User: The target is small ribosomal subunit protein bS20 from Chloroflexota.

Target sequence: MPNRKQGNKAARTAERKRLRNRLVRRSVKTLVTKAKSAVDAREESAYQKTKLAISSVDKAVSKGVIHRNKGARLKSLLMRNLGKGQGATG

Starting nanobody, numbered sequentially like the target: QVQLQESGGGLVQPGGSLRLSCAASGDMSRVAFMGWYRQAPGHQRELVAVKAGRRSPRYTESVKGRFTISRDNARKMVYLQMNSLKPEDTAVYYCNALYYWRRGGDIITKEYWGQGTQVTVSS

In silico complex, binder last:
């Protein structure tokens, strides 16, 4: 009984962590995609969506869900997308 | 720490012009985007204009053709030229910037706001 109970607690903890991590990764992917699409479409909200995407990447790195090198790469892509011209003037 | 300081607000007649200035204390090469928001009494803060890198500036629909955002990196300034002002442009105008730094293989970002400058358009 004690070993089975301890194994069940460890299994539940690992499952909750795995589910949390998957949800965080999905959320980051969604927000990054929305920000990129908004910038490409020249939406007024593009800059706010970019700020939200950056915040989500930082939070995921802080939680250990995304390695900080991947986080830095994602933020670099977001900044590059904002800075590269789609406009005629620039 | 970066500080943003607005100036150039005031009282102006309909059809008049004002030029808002925003002095930034930080390195302008570290700015991802910079722009202007406004908030009228009883309303939520709204985007007015924003400039990011080499992209064309973006404007909210109600100010297109009347307002122009520009940057002077050497002087660390962002400007909002406001022409053909209307009573509905009355608001507190805020300078906003998102800064970023590269550090140890990471990118650190921080958003800054100025204190606001009042623009009043009335006859």

All structures and binding outcomes here are computed predictions, not measurements.

Does F33A/I107S improve complementarity with the target?

Model: Yes, predicted binding improves, making this the baseline. In CDR1, A33 keeps phenylalanine's contact with target Y47 but loses K51 and L82. Binder N96 and L98 now reach that tyrosine, perhaps because removing the ring makes room. In CDR3, I107 lay against target K75 and S76, whereas S107 touches A72 and hydrogen-bonds to K75. Neither edit can be credited alone.

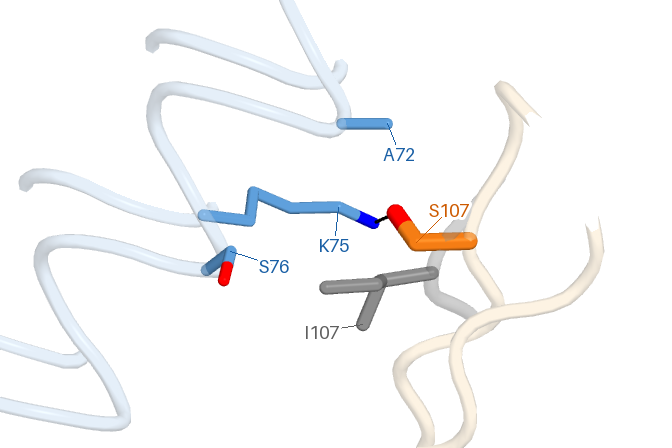
I107S, with the old side chain gray, the new one orange, and target A72, K75 and S76 blue. The close-ups each come from a single predicted structure, whose polar contacts are dashed; the text goes by what most predictions agree on, which may be fewer bonds.

User: How does D106S alter the interaction?

Model: The predicted interaction is about the same, so the baseline stays. Serine replaces a salt bridge to target R68 with simple contact, suggesting that this charge pair adds little.

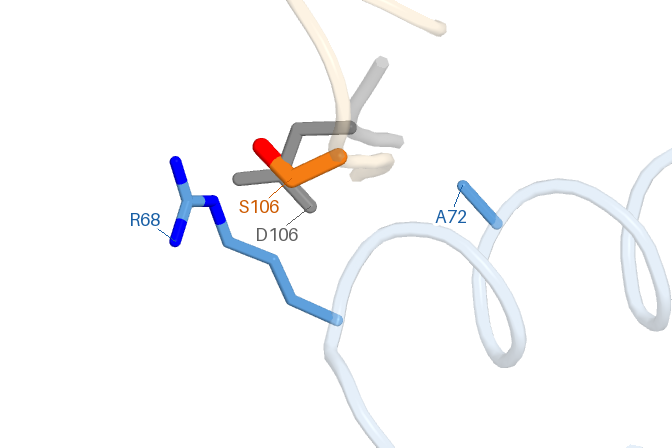
D106S beside target R68 and A72.

User: Does L98P/G105E sacrifice binding strength?

Model: Yes, predicted strength falls sharply, and no reliable binding arrangement emerges. Binder L98 rested on target Y47 and M79, while G105 skimmed R68, N69 and A72. Proline may distort CDR3, or the loop may need glycine's flexibility.

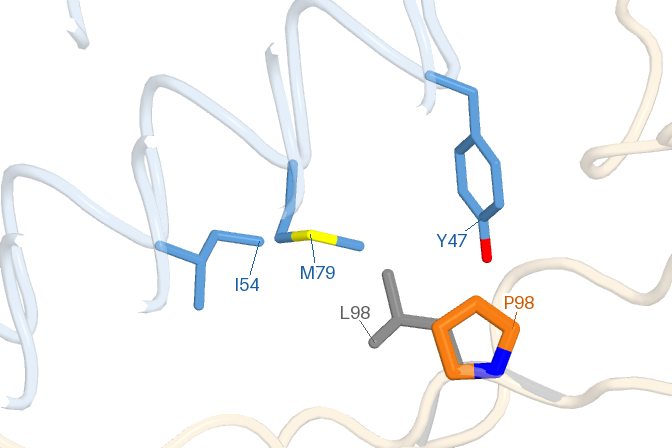
L98P laid onto the baseline's pose, with target Y47, I54 and M79.

User: Does R54S/T109V raise, lower or preserve binding?

Model: It raises predicted binding greatly and becomes the baseline. In CDR2, S54 keeps the backbone hydrogen bond to target G83 and also bonds to it through its hydroxyl. In CDR3, V109 gives up threonine's hydrogen bond to target K75 and touches M79 as well as I54, a nonpolar patch that plausibly suits valine. This step cannot separate the edits.

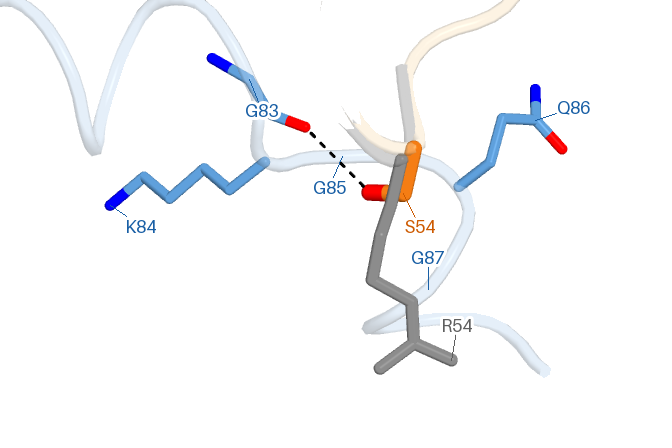
R54S beside target G83 through G87.

User: Does S54R/L98V improve the fit?

Model: No, predicted binding is far worse, with no dependable placement of the binder. The edits remove the hydroxyl that bonded to target G83 and shorten the side chain that reached target Y47 and M79. Either loss could matter.

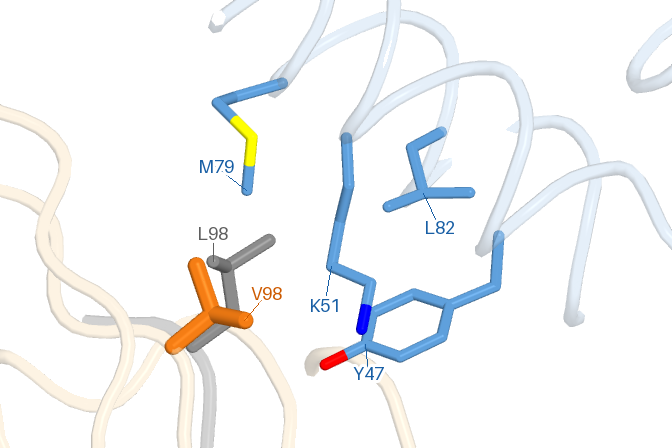
L98V with target Y47, K51, M79 and L82.

User: What does A32L/Y59R do to the interaction?

Model: The predicted interaction is greatly diminished. Binder A32 only grazed target M79, as binder Y59 did target E44. Leucine might crowd CDR1, but the modelled complex is too uncertain to show a cause.

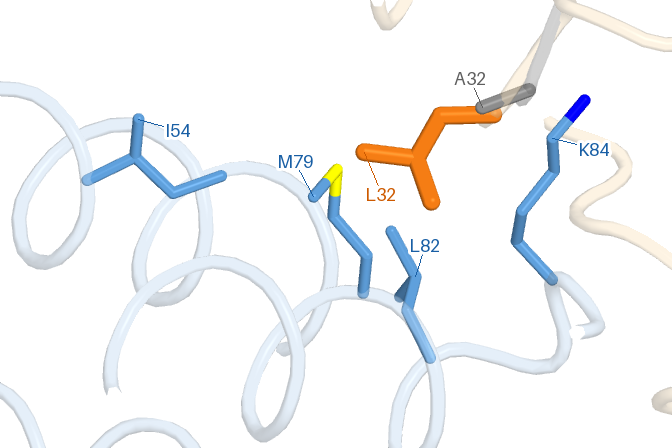
A32L with target I54, M79, L82 and K84.

User: Does Y59R/E111R cost binding strength?

Model: Yes, the predicted loss is large, and the binder sits differently. In CDR3, E111 formed a salt bridge with target K51, whereas R111 lies against target Y47 and L82. Binder R59 makes no lasting contact. Reversing the charge opposite a lysine is a plausible cause, though it is not isolated.

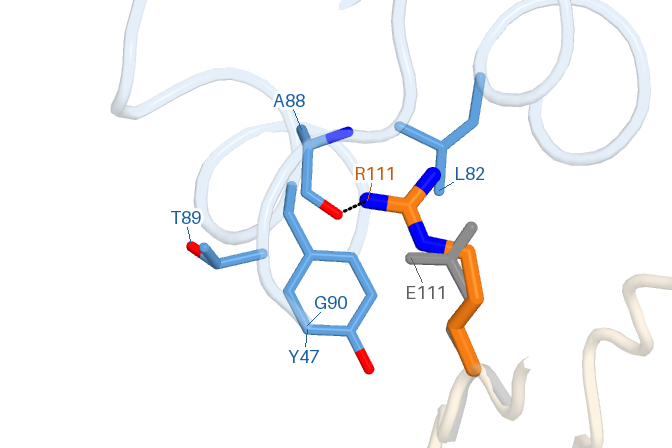
E111R, with the old binder laid onto the new pose, near target Y47, L82 and A88 through G90.

User: Does Y59S raise, lower or preserve binding?

Model: It raises predicted binding and joins the baseline. This CDR2 tyrosine hardly reached target E44, and serine has no stable contact. Binder T60 now touches E44 without its hydrogen bond, binder E61 brings a like charge near it, and binder L98 gains target K51. These mixed shifts do not clearly explain the gain.

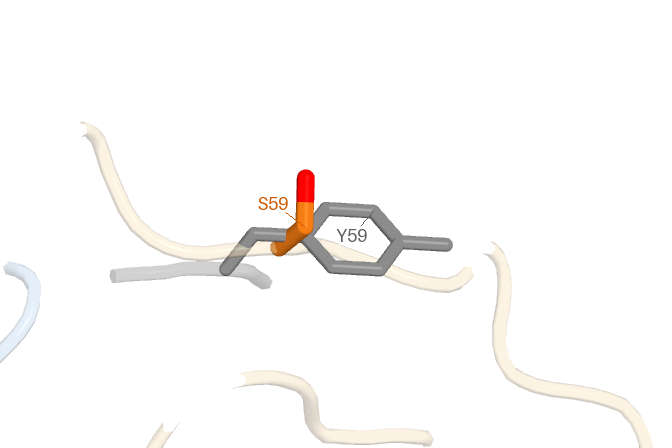
Y59S, with no target residue close enough to draw.

User: Does S56N improve complementarity?

Model: No, predicted binding is essentially unchanged, so S56 stays. Neither side chain at this CDR2 position engages the target consistently.

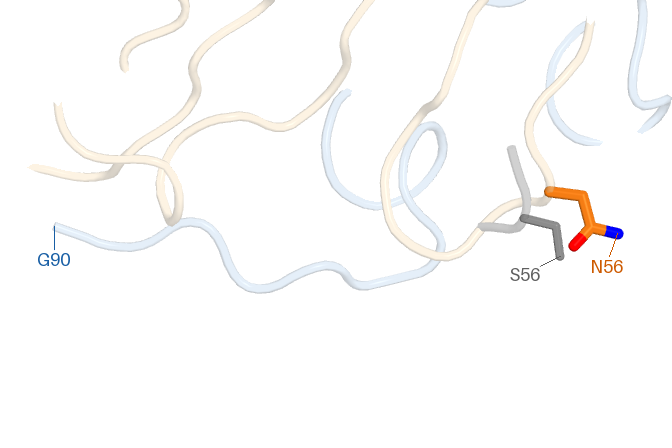
S56N with target G90.

User: How does A32V/R58M change the interaction?

Model: The predicted interaction is diminished. Binder V32, like alanine, only brushes the target around M79. In CDR2, M58 loses arginine's hydrogen bond to the backbone of target R42 and rests on E44. Binder Y100 also loses its bond to target S76. Either edit could be responsible.

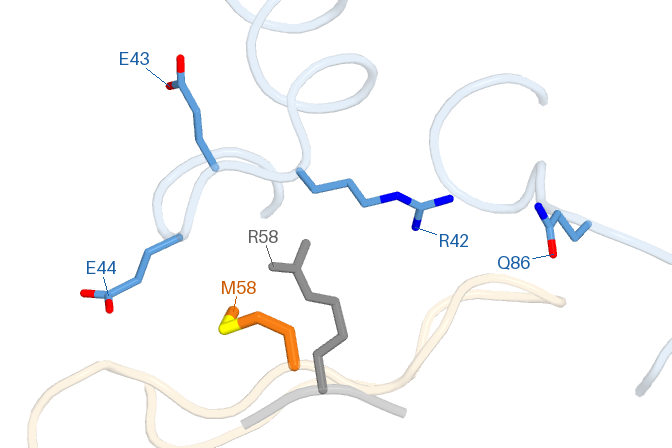
R58M with target R42, E43, E44 and Q86.

User: Does R55K/G105D sacrifice strength?

Model: Yes, predicted strength drops steeply. In CDR2, R55 hydrogen-bonded to the backbone of target N81 and L82. Lysine keeps the charge but loses those bonds, suggesting that arginine's broad, forked tip matters. Binder D105 still just grazes target A72, yet nearby S107 loses its packing against target K75, so both edits may contribute.

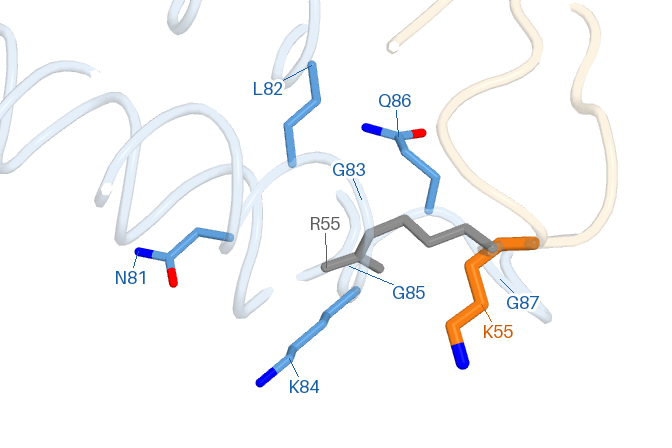
R55K beside target N81 through G87.

User: Is binding raised, lowered or preserved by A52V/R55H?

Model: Predicted binding is lowered. Binder V52 keeps target L82 and adds Q86, while H55 bonds to the target backbone at G83 instead of N81 and L82. Binder S54 loses its bonds to G83. The rearranged CDR2 appears to match this backbone less well.

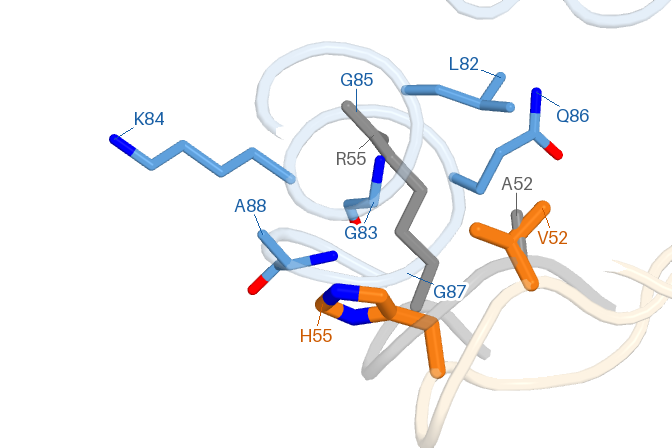
A52V/R55H beside target L82 through A88.

User: Does D106N/E111K give a better fit?

Model: No, predicted binding is much worse, and the binder is repositioned. The salt bridge to target K51 disappears, and binder K111 meets target Y47 and G90. Binder position 106 remains peripheral. Since it tolerated losing its charge earlier, the reversal at 111 is the likelier cause.

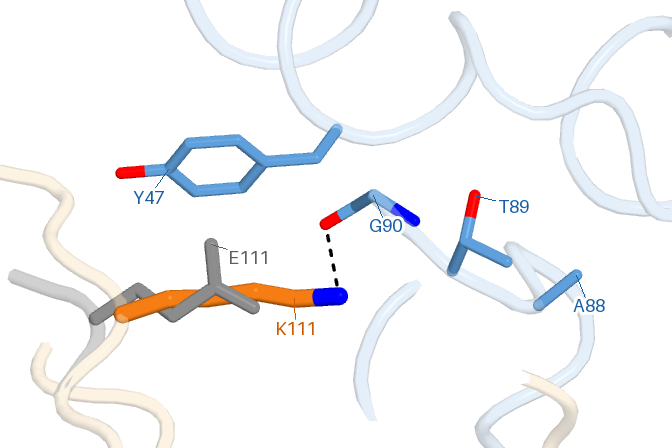
E111K, with the old binder laid onto the new pose, near target Y47 and A88 through G90.

User: How does R55Y/G105V alter the interaction?

Model: The predicted interaction is much weaker. Binder Y55 touches target G83, K84 and G87 without arginine's hydrogen bonds, and binder S54 loses its bonds too. Binder V105 makes little contact, but S107 again stops packing against target K75. Both loops may be disturbed.

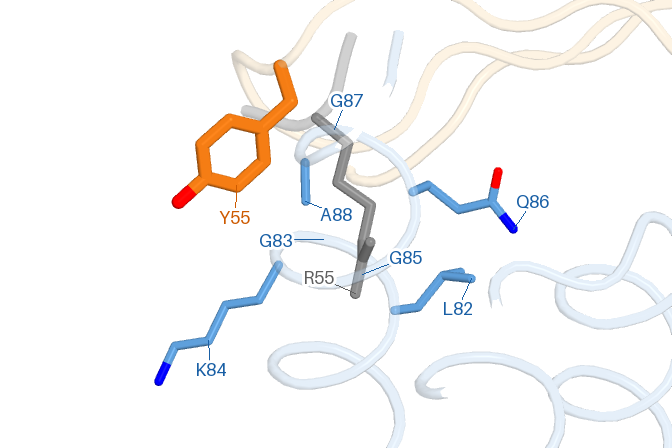
R55Y beside target L82 through A88.

User: Does S54I/S107L give up binding strength?

Model: Yes, predicted strength declines. Their backbones still bond to target G83 and K75, respectively, but I54 loses the hydroxyl bond to G83, and L107 loses the bonds to target A72 and S76. The added nonpolar contact apparently does not compensate.

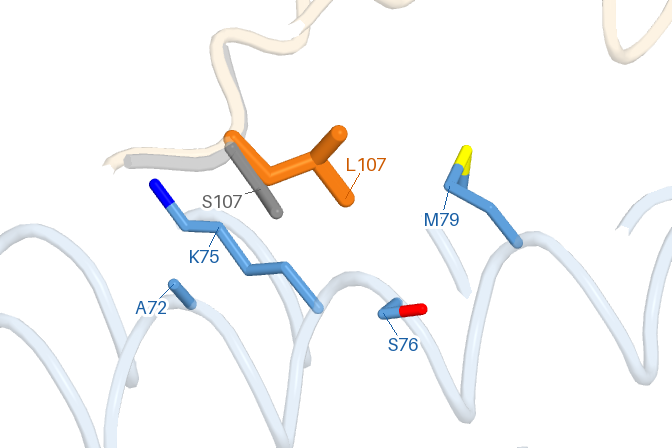
S107L with target A72, K75, S76 and M79.

User: Does G105L raise, lower or preserve binding?

Model: It lowers predicted binding sharply. Glycine scarcely met target A72, while leucine reaches R68 and N69. However, binder S107 loses its bond to target A72 and its packing on K75. Glycine probably permits a loop shape that seats S107, consistent with the poor outcomes of the pairs containing G105E, G105D and G105V.

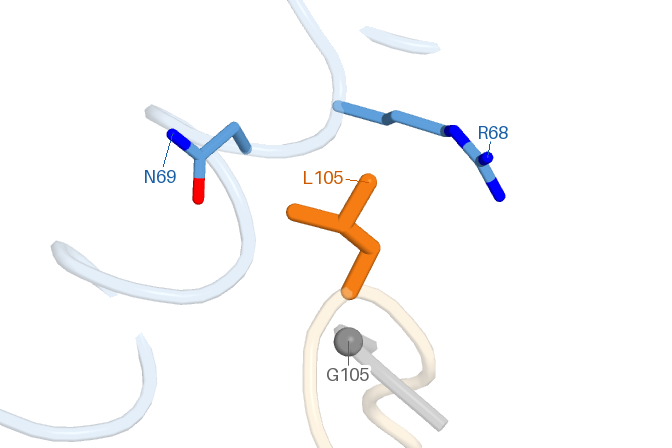
G105L with target R68 and N69.

User: Does V109T improve complementarity?

Model: No, predicted binding worsens. Valine lay against target I54, K75 and M79, whereas threonine keeps I54 and hydrogen-bonds to K75 but loses M79. The side chains are similar in size, so this lone reversal suggests that nonpolar contact is worth more here than the bond.

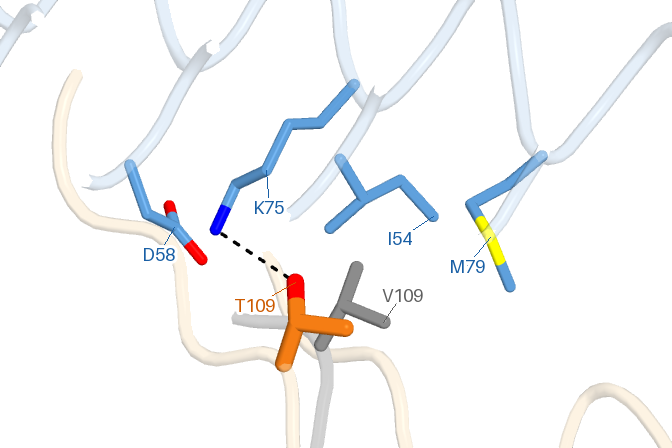
V109T with target I54, D58, K75 and M79.

User: How does R58M alone affect the interaction?

Model: The predicted interaction is roughly unaltered, and the baseline stays. Trading the bond to target R42 for contact with E44 appears harmless, which points to A32V, alone or in combination, as the liability in A32V/R58M.

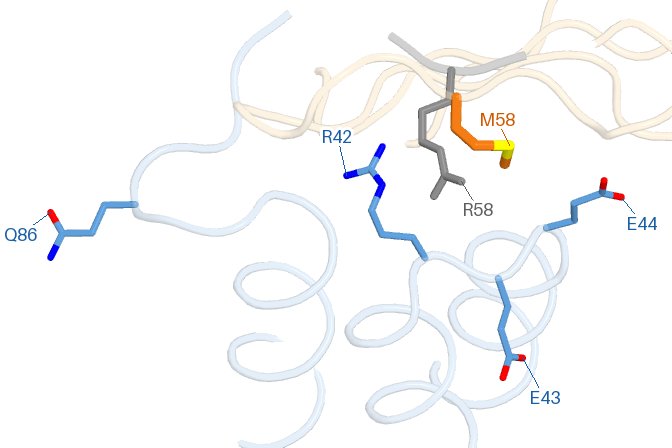
R58M beside target R42, E43, E44 and Q86.

User: Which design is best overall, and what does this target want?

Model: The best carries F33A/R54S/Y59S/I107S/T109V. Its predicted binding is far better than the starting nanobody's, and its interface is modelled with confidence.

Final sequence: QVQLQESGGGLVQPGGSLRLSCAASGDMSRVAAMGWYRQAPGHQRELVAVKAGSRSPRSTESVKGRFTISRDNARKMVYLQMNSLKPEDTAVYYCNALYYWRRGGDSIVKEYWGQGTQVTVSS

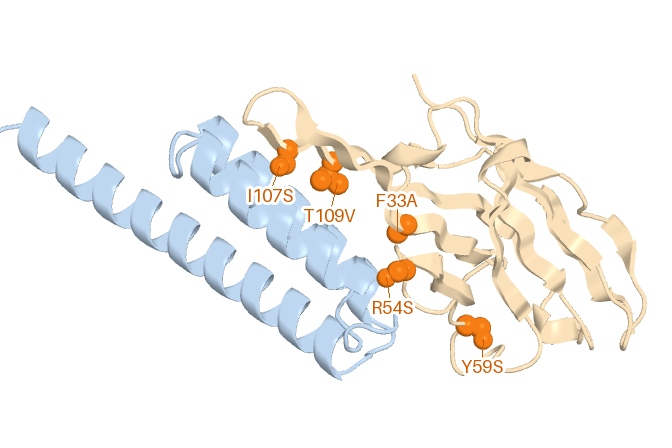
The final complex, with the target pale blue, the binder pale orange and the changed side chains as orange spheres.

The predictions favor a nonpolar center, with binder L98 against target Y47 and M79, and binder V109 against target I54 and M79. Beside it, they favor a negative charge at binder 111, facing target K51.

On either side, they favor hydrogen bonds. Binder S54 and R55 hold the target backbone from N81 to G83, while binder S107 engages the target helix at A72, K75 and S76, apparently helped by binder G105. Small residues seem to suit binder 32 and 33, serine helps at 59 for unclear reasons, and 56, 58 and 106 tolerate the single edits tried. The preferences at 59, 105 and 109 rest on isolated edits, while the rest are inferred from pairs.

The predictions argue against a positive charge at binder 111, replacing G105 or R55, shortening L98 or making it proline, enlarging A32, swapping the serines at 54 and 107 for bulky nonpolar residues, and putting a hydroxyl at 109.